The target was a Roadblock/LC7 domain-containing protein.

Target sequence: MIWMMDGGALSLGFDKDQIGWAYRNAKEAEALLTVAREAQSAMVSQELVERALAKSFSAFLKLTSCTLILDPQGQVAQAQVAPRNLVMKFTNLYKKCLSAVREGRLSNLDSLKVGELLNSACLSIIDSVLVSCQ

Starting nanobody, numbered sequentially along the chain: QVQLVESGGGLVRPGGSLRLSCAASGSDVRFADMGWYRQAPGKQRELVARINILDYPIYADSVKGRFTISRDNAKNAVYLQMNSLKPEDTAVYYCNARRYPGGRRDYWGQGTQVTVSS

The predicted pose of the binder on its target:
Amino acid sequence: MIWMMDGGALSLGFDKDQIGWAYRNAKEAEALLTVAREAQSAMVSQELVERALAKSFSAFLKLTSCTLILDPQGQVAQAQVAPRNLVMKFTNLYKKCLSAVREGRLSNLDSLKVGELLNSACLSIIDSVLVSCQ
Amino acid sequence: QVQLVESGGGLVRPGGSLRLSCAASGSDVRFADMGWYRQAPGKQRELVARINILDYPIYADSVKGRFTISRDNAKNAVYLQMNSLKPEDTAVYYCNARRYPGGRRDYWGQGTQVTVSS
């Protein structure tokens, strides 16, 4: 099954393998955040949070049946199956989260909260897909 | 710790409208999927509407076009606007919060009765 748009509402076609891969990447992000919480070095913790953000974004990409094509500014230029507004919202959140963590002004706790926010949004999307299938 | 309190249920005639409210405490609704489920006598609890962390809504086919879910993060609340009510919408309506930070957890309210009859 693939992501499909139908009549202005989200119409979701899903590949069982893609959902499994998406969930796996989201669980890896969760594991990275757990390790980041226990890290003794702020620099190591930040690096683990950045890796978690990347995993959360990878999990989102696995939910789509098409390649996201980004313009030079990092905006989504093409999303063939997933709803454009959902892709734009998640991509913008990812970019905000990554910029905030890389800026280096967040406490370790606030950086973890940023990582948790993005991964929670990803899991929220995965669960929305699963709830629609019952 | 986390509490969800539903309100706005009642008796209404077919074709009428109701607005359900769910006030959350002990947790920030920004970090949760919020949803409405209903259970009619002798039936299993079923999804009515959900709104995810990115404010994307999903509706059961039986209510699509008639019901609207919304979230107010400032009031820490979620709403269900129910229009064109039918007798088959009669049920106890439950608010659900699925919170993700710190492990995925579901929280439920006590329910509010909606009755649609002549």

All structures and outcomes described here were computational predictions, and none was checked by experiment.

## Trial 1: P101Q

P101, in the binder's CDR3, only grazed target E116 and S120. P101Q was predicted to be beneficial for binding relative to the parent, meaning the best design so far, here the starting nanobody. Q101 packed against target E30 and E116, probably because glutamine reached farther than the proline ring. Although binder D33 and I53 lost contacts with target S124, the edit was carried forward.

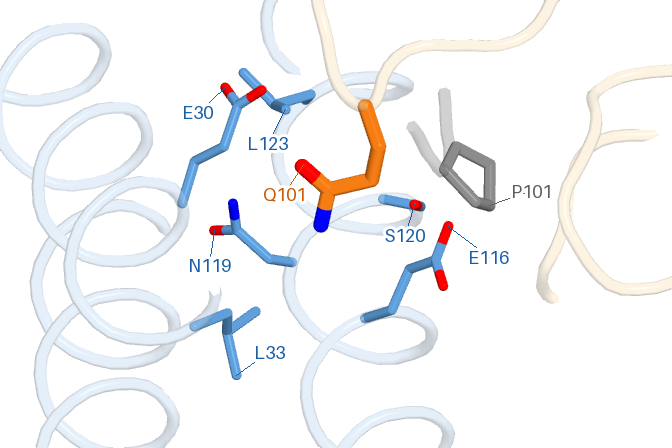
P101Q near target E30, E116 and S120, with the old side chain in gray, the new one in orange and target residues in blue. Only one of the repeated predictions is pictured each time, with dashes for its possible hydrogen bonds; the text counts only contacts that most of the models share.

## Trial 2: Y100S

The neighboring binder residue, Y100, lay against target L123, S124 and D127 and hydrogen-bonded to D127. The binder bearing Y100S fell far short of the parent in predicted binding. No reliable bound arrangement emerged, and the edit was dropped. Serine retained a hydroxyl, but was presumably too short to cover the helix surface that the ring had occupied.

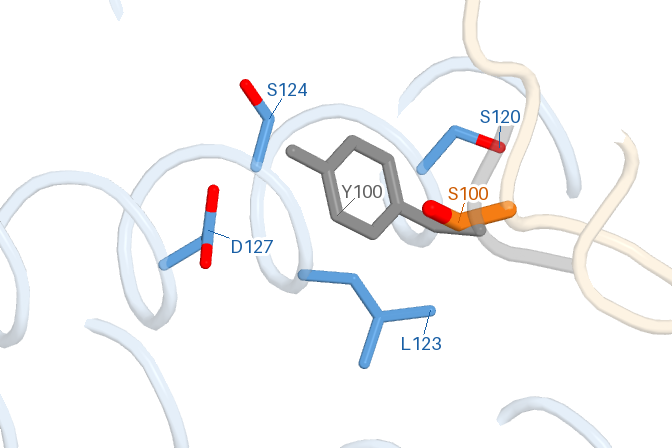
Y100S with target S120, L123, S124 and D127.

## Trial 3: D33W and R50Q

Binder D33, in CDR1, hydrogen-bonded to target S124, while binder R50, in CDR2, had no consistent target partner. Under D33W and R50Q, modelled binding was severely impaired. The variant could not be placed with confidence, and neither edit was kept. Tryptophan may have crowded the interface, but its effect could not be separated from the loss of arginine.

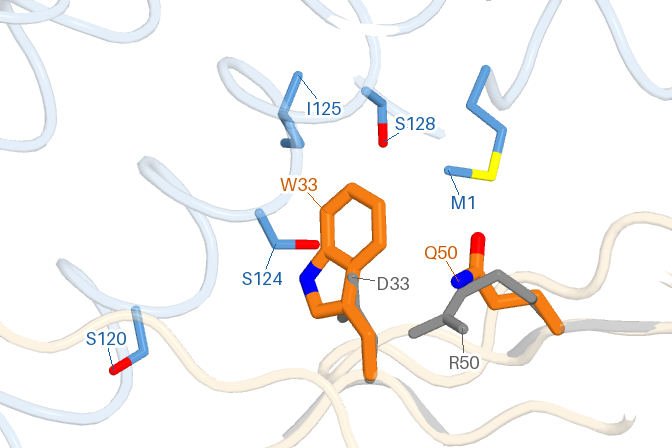
D33W and R50Q laid onto the parent's pose, near target S124, I125 and S128.

## Trial 4: Y59S

Y59, in the binder's CDR2, made no lasting contact with the target. The prediction for Y59S was that binding stayed flat. Serine found no partner either, which suggested that this ring, unlike that of binder Y100, contributed little to the interface. The parent was retained.

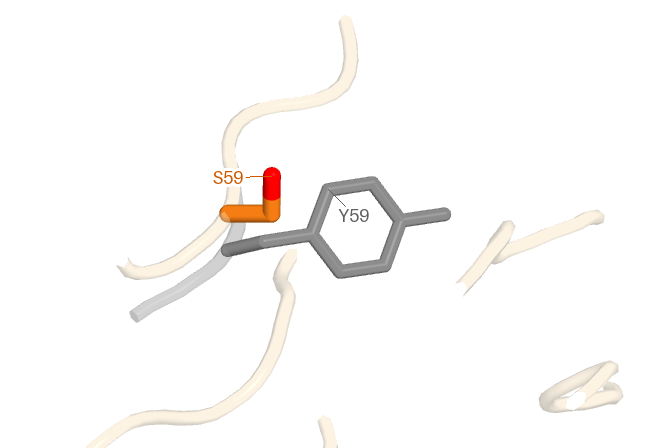
Y59S, with no target residue close enough to be drawn.

## Trial 5: G102E

G102, in the binder's CDR3, formed a backbone hydrogen bond with target E30. With G102E in place, the binder was expected to bind about as before. E102 had no steady partner, and in a shifted pose binder Q101 left target E116. However, binder I53 regained target S124 and binder L54 reached target I125. These gains and losses may have cancelled, and the edit was not kept.

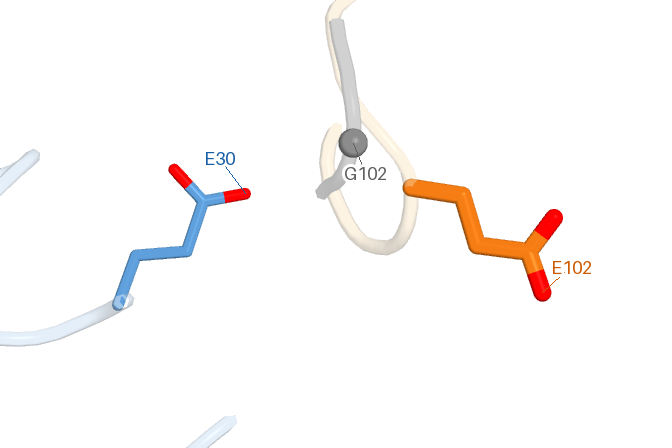
G102E beside target E30.

## Trial 6: L54F

L54, in the binder's CDR2, nestled against target K89, F90, L93 and A121, with a backbone hydrogen bond to K89. L54F was predicted to be highly detrimental relative to the parent. The ring touched target F60, L86, F90, A121 and I125, but the K89 bond disappeared and the pose shifted, bringing binder D33 near the like-charged target D127. The bulkier side chain seemed to fit only by displacing the binder, so leucine stayed.

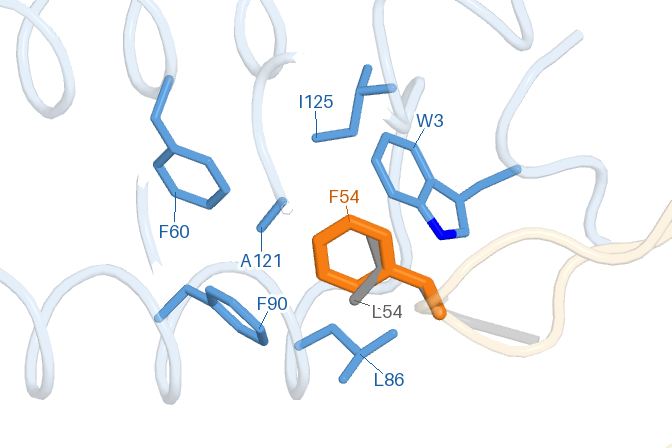
L54F with the parent laid onto the new pose, among target F60, L86, F90, A121 and I125.

## Trial 7: I53W and Y100M

Binder I53, in CDR2, rested on target S120 and A121, while binder Y100 covered target L123, S124 and D127. The binder bearing I53W and Y100M greatly underperformed the parent in the prediction and was set aside. W53 added contacts with target F90, L117 and S124, but M100 touched only target L123. The pose moved, breaking the salt bridge from binder R104 to target D127 and the contacts from binder L54 to target K89. Added bulk, the lost tyrosine ring or both could have been responsible.

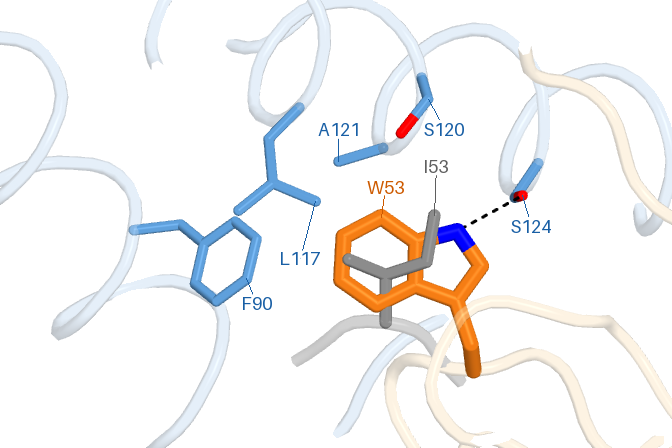
I53W among target F90, L117, S120, A121 and S124.

## Trial 8: N52S and I58V

In the binder's CDR2, N52 brushed target L86 and S124, and I58 leaned on target M1 and I2. Under N52S and I58V, computed binding improved, and both edits entered the parent. Neither smaller side chain held a steady target contact. The contacts therefore did not explain the gain, and neither edit could be credited alone.

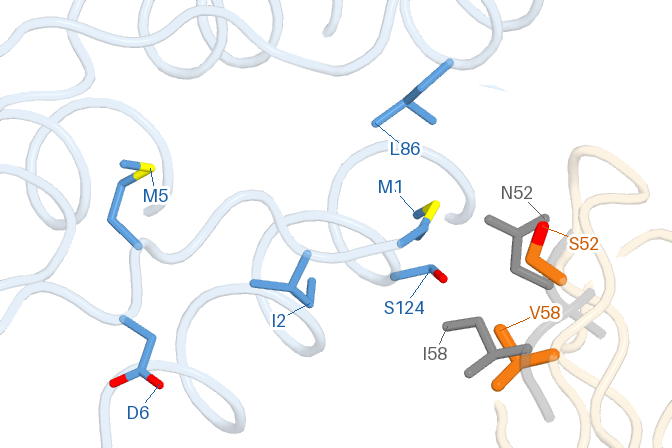
N52S and I58V with target M1, I2, L86 and S124.

## Trial 9: Y100F

In the new parent, binder Y100 still lay across target L123, S124 and D127. For Y100F, the prediction was essentially unchanged binding. Phenylalanine covered the same residues without a hydroxyl. Taken with Y100S, this pointed to the aromatic ring as the useful part of tyrosine. The parent kept Y100.

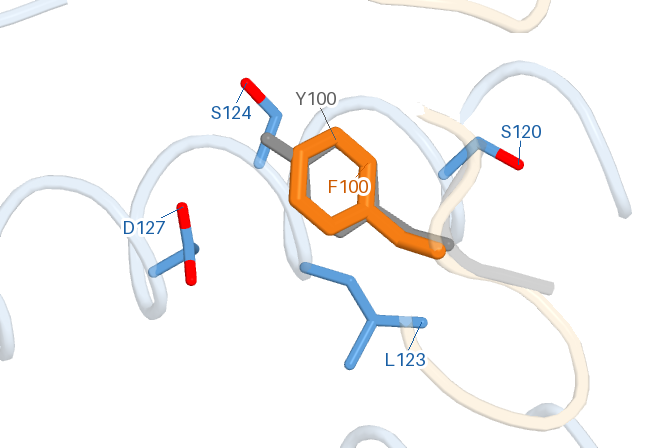
Y100F against target S120, L123, S124 and D127.

## Trial 10: L54D and Y56H

Binder L54 contacted target K89, F90, L93 and A121, and its CDR2 neighbor Y56 touched target N85. Once L54D and Y56H were introduced, the binder was predicted to bind far more loosely. It had no dependable pose, and both edits were discarded. Burying a carboxylate in a largely hydrophobic patch was a plausible cause, since it would have to shed its water, although histidine may also have contributed.

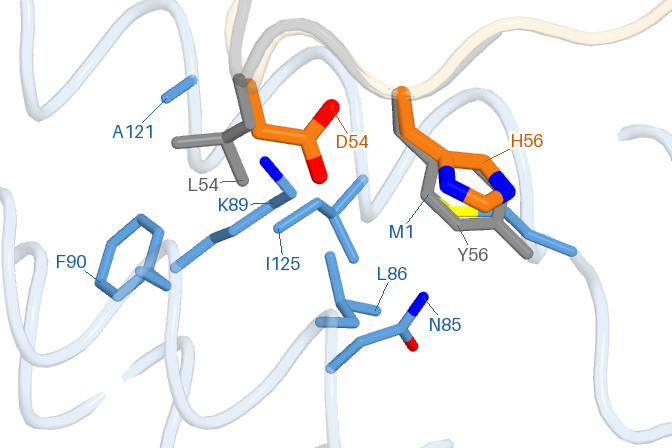
L54D and Y56H laid onto the parent's pose, near target N85, K89, F90 and A121.

## Trial 11: Q101A

Binder Q101, introduced in the first trial, packed against target E30 and E116. Q101A was predicted to be neutral relative to the parent. Alanine only skimmed those residues and target S120, which weakened the idea that glutamine's reach explained the earlier gain. Removing proline and its backbone constraint may have mattered more. Q101 remained in the parent.

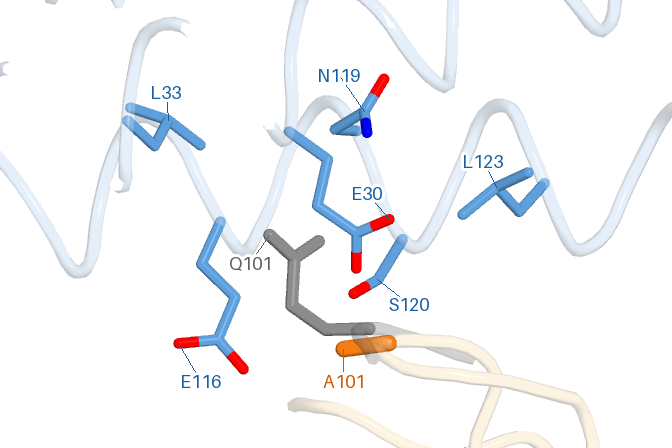
Q101A near target E30, E116 and S120.

## Trial 12: Y56F

Binder Y56 sat against target N85. The binder bearing Y56F performed like the parent in the prediction. F56 touched target L86 and K89 as well as N85, while binder L54 lost its packing with target K89 and L93. Contact appeared to have been redistributed between neighbors without net benefit, and the edit was not carried forward.

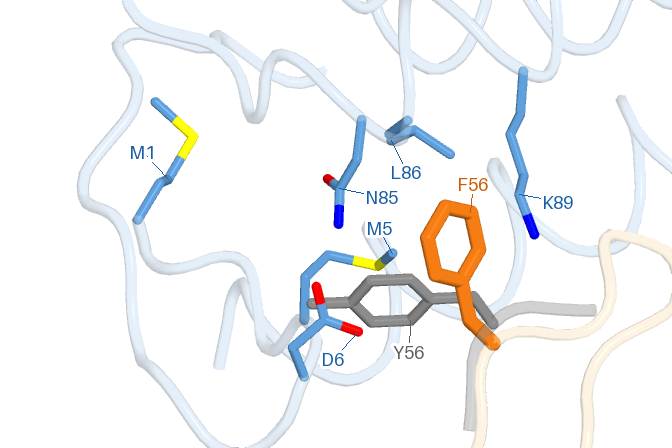
Y56F with target N85, L86 and K89.

## Trial 13: I53R

Binder I53 lay over two small target residues, S120 and A121. Under I53R, predicted binding was greatly impaired. No convincing complex emerged, and isoleucine was retained. A long, charged side chain probably had neither room nor enough access to water so close to the target helix.

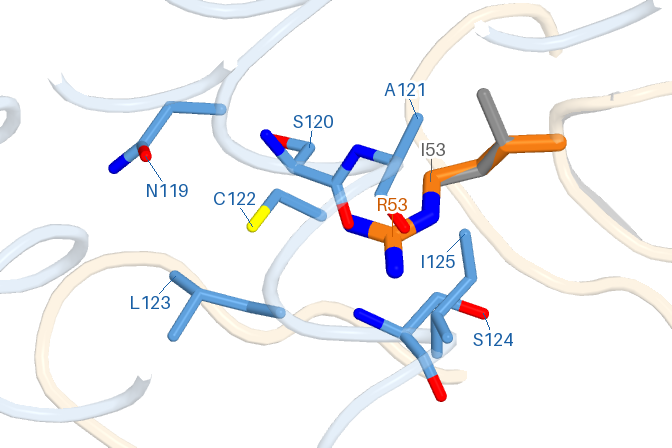
I53R laid onto the parent's pose, beside target residues N119 to I125.

## Trial 14: I53Q

I53Q replaced the same binder isoleucine, over target S120 and A121, with an uncharged polar residue. The computed verdict was that binding went sharply down. Q53 touched and hydrogen-bonded to target S120, but both it and binder L54 lacked contact with target A121. The new bond apparently could not repay the lost hydrophobic packing, so charge was unlikely to be the whole explanation for I53R. The parent stood.

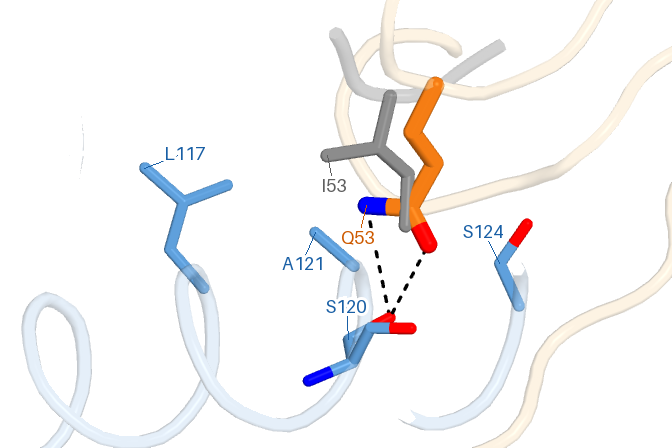
I53Q with target L117, S120, A121 and S124.

## Trial 15: Y100P

The ring of binder Y100 spanned target L123, S124 and D127. With Y100P in place, the binder was expected to hold the target much more weakly. Its position on the target became uncertain, and the edit was rejected. Proline lacked the broad aromatic face shared by tyrosine and phenylalanine, and may also have distorted CDR3.

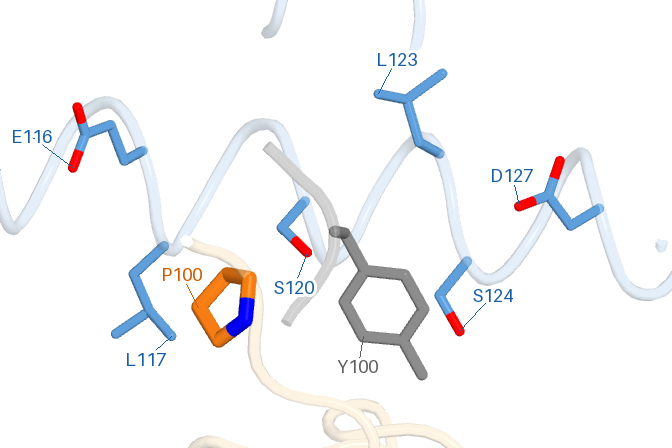
Y100P near target S120, L123, S124 and D127.

## Trial 16: D33S

Binder D33 hydrogen-bonded to target S124. D33S was predicted to be beneficial relative to the parent, and it was adopted. S33 barely reached target S124, but the pose shifted so that binder S52 packed against target S124 and I125, and binder framework residue L47 met target V131. In exchange, binder F31 left target K113 and E116, and binder L54 lost its backbone bond to target K89. A smaller, neutral residue may have eased the approach to the helix carrying target D127.

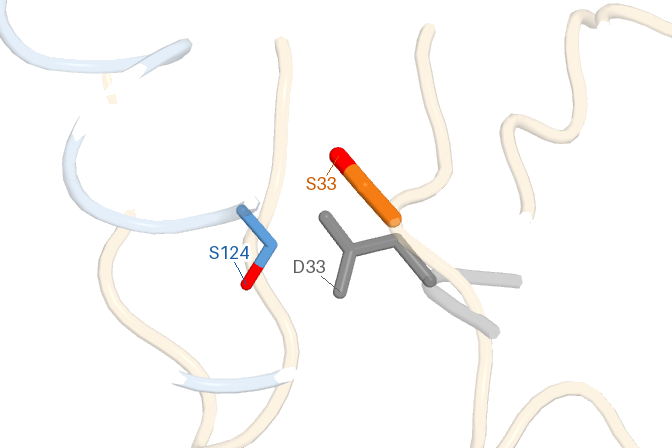
D33S beside target S124.

## Trial 17: P57T

P57, in the binder's CDR2, had no persistent target contact. The binder bearing P57T roughly matched the parent in predicted binding. Threonine did not engage the target either, suggesting that this position needed neither a contact nor proline's rigidity. The edit was not kept.

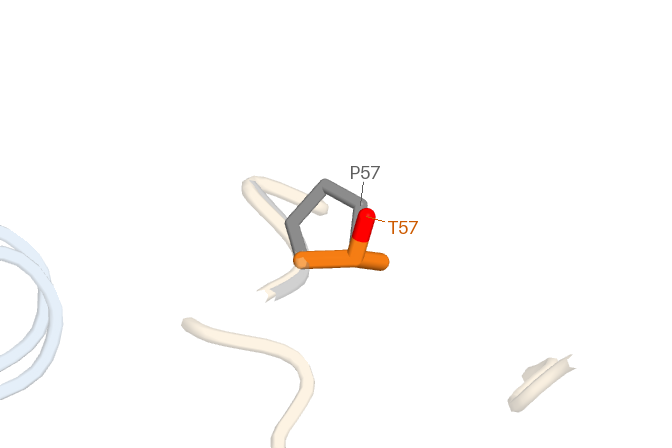
P57T, with no target residue near enough to be shown.

## Trial 18: L54F

L54F was tried again, now in a parent that had gained N52S, I58V and D33S. Binder L54 still packed against target K89, F90, L93 and A121. Under the edit, modelled binding was severely impaired, and this time no trustworthy pose was found. The same outcome in two backgrounds suggested that the patch suited leucine's size and shape better than a rigid ring. Leucine stayed.

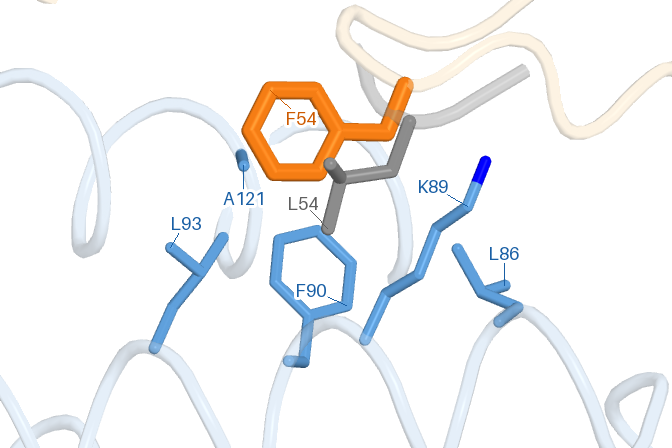
L54F among target L86, K89, F90, L93 and A121.

## The resulting design

The best design carried D33S, N52S, I58V and P101Q. It was predicted to bind far better than the starting nanobody, with a confidently modelled interface.

Final sequence: QVQLVESGGGLVRPGGSLRLSCAASGSDVRFASMGWYRQAPGKQRELVARISILDYPVYADSVKGRFTISRDNAKNAVYLQMNSLKPEDTAVYYCNARRYQGGRRDYWGQGTQVTVSS

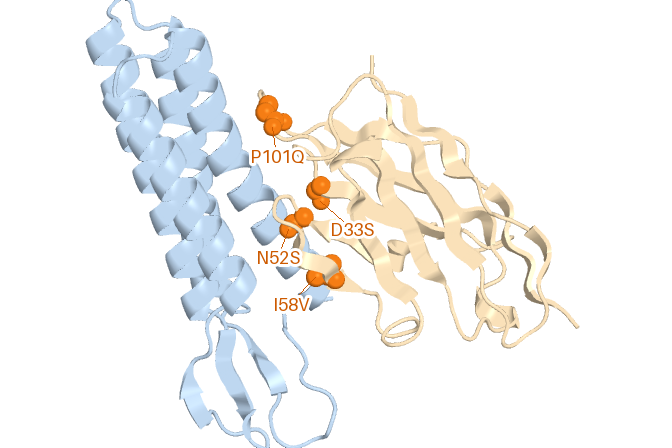
The whole final complex, with the target in pale blue, the binder in pale orange and the side chains that differ from the start as orange spheres.

## What the target wanted

The predictions favored a binder that covered the target helix around S120 to D127 and the adjacent hydrophobic patch at target F90 and L93. Binder positions 53, 54 and 100 appeared to carry this interface. They favored isoleucine at 53 over target S120 and A121, leucine at 54 in the patch, and an aromatic ring at 100, either tyrosine or phenylalanine, across target L123, S124 and D127. In the final model, binder R98 also formed a salt bridge with target D127, though no edit tested it.

Around this core, the predictions favored a small, neutral serine at binder position 33, serine at 52 together with valine at 58, and glutamine or alanine in place of proline at 101. Binder positions 56, 57, 59 and 102 tolerated the single edits tried. The changes to avoid were polar or charged residues at 53, phenylalanine at 54 and loss of the aromatic ring at 100. Tryptophan at 33 or 53 and aspartate at 54 also looked unfavorable, although each was seen only alongside another edit.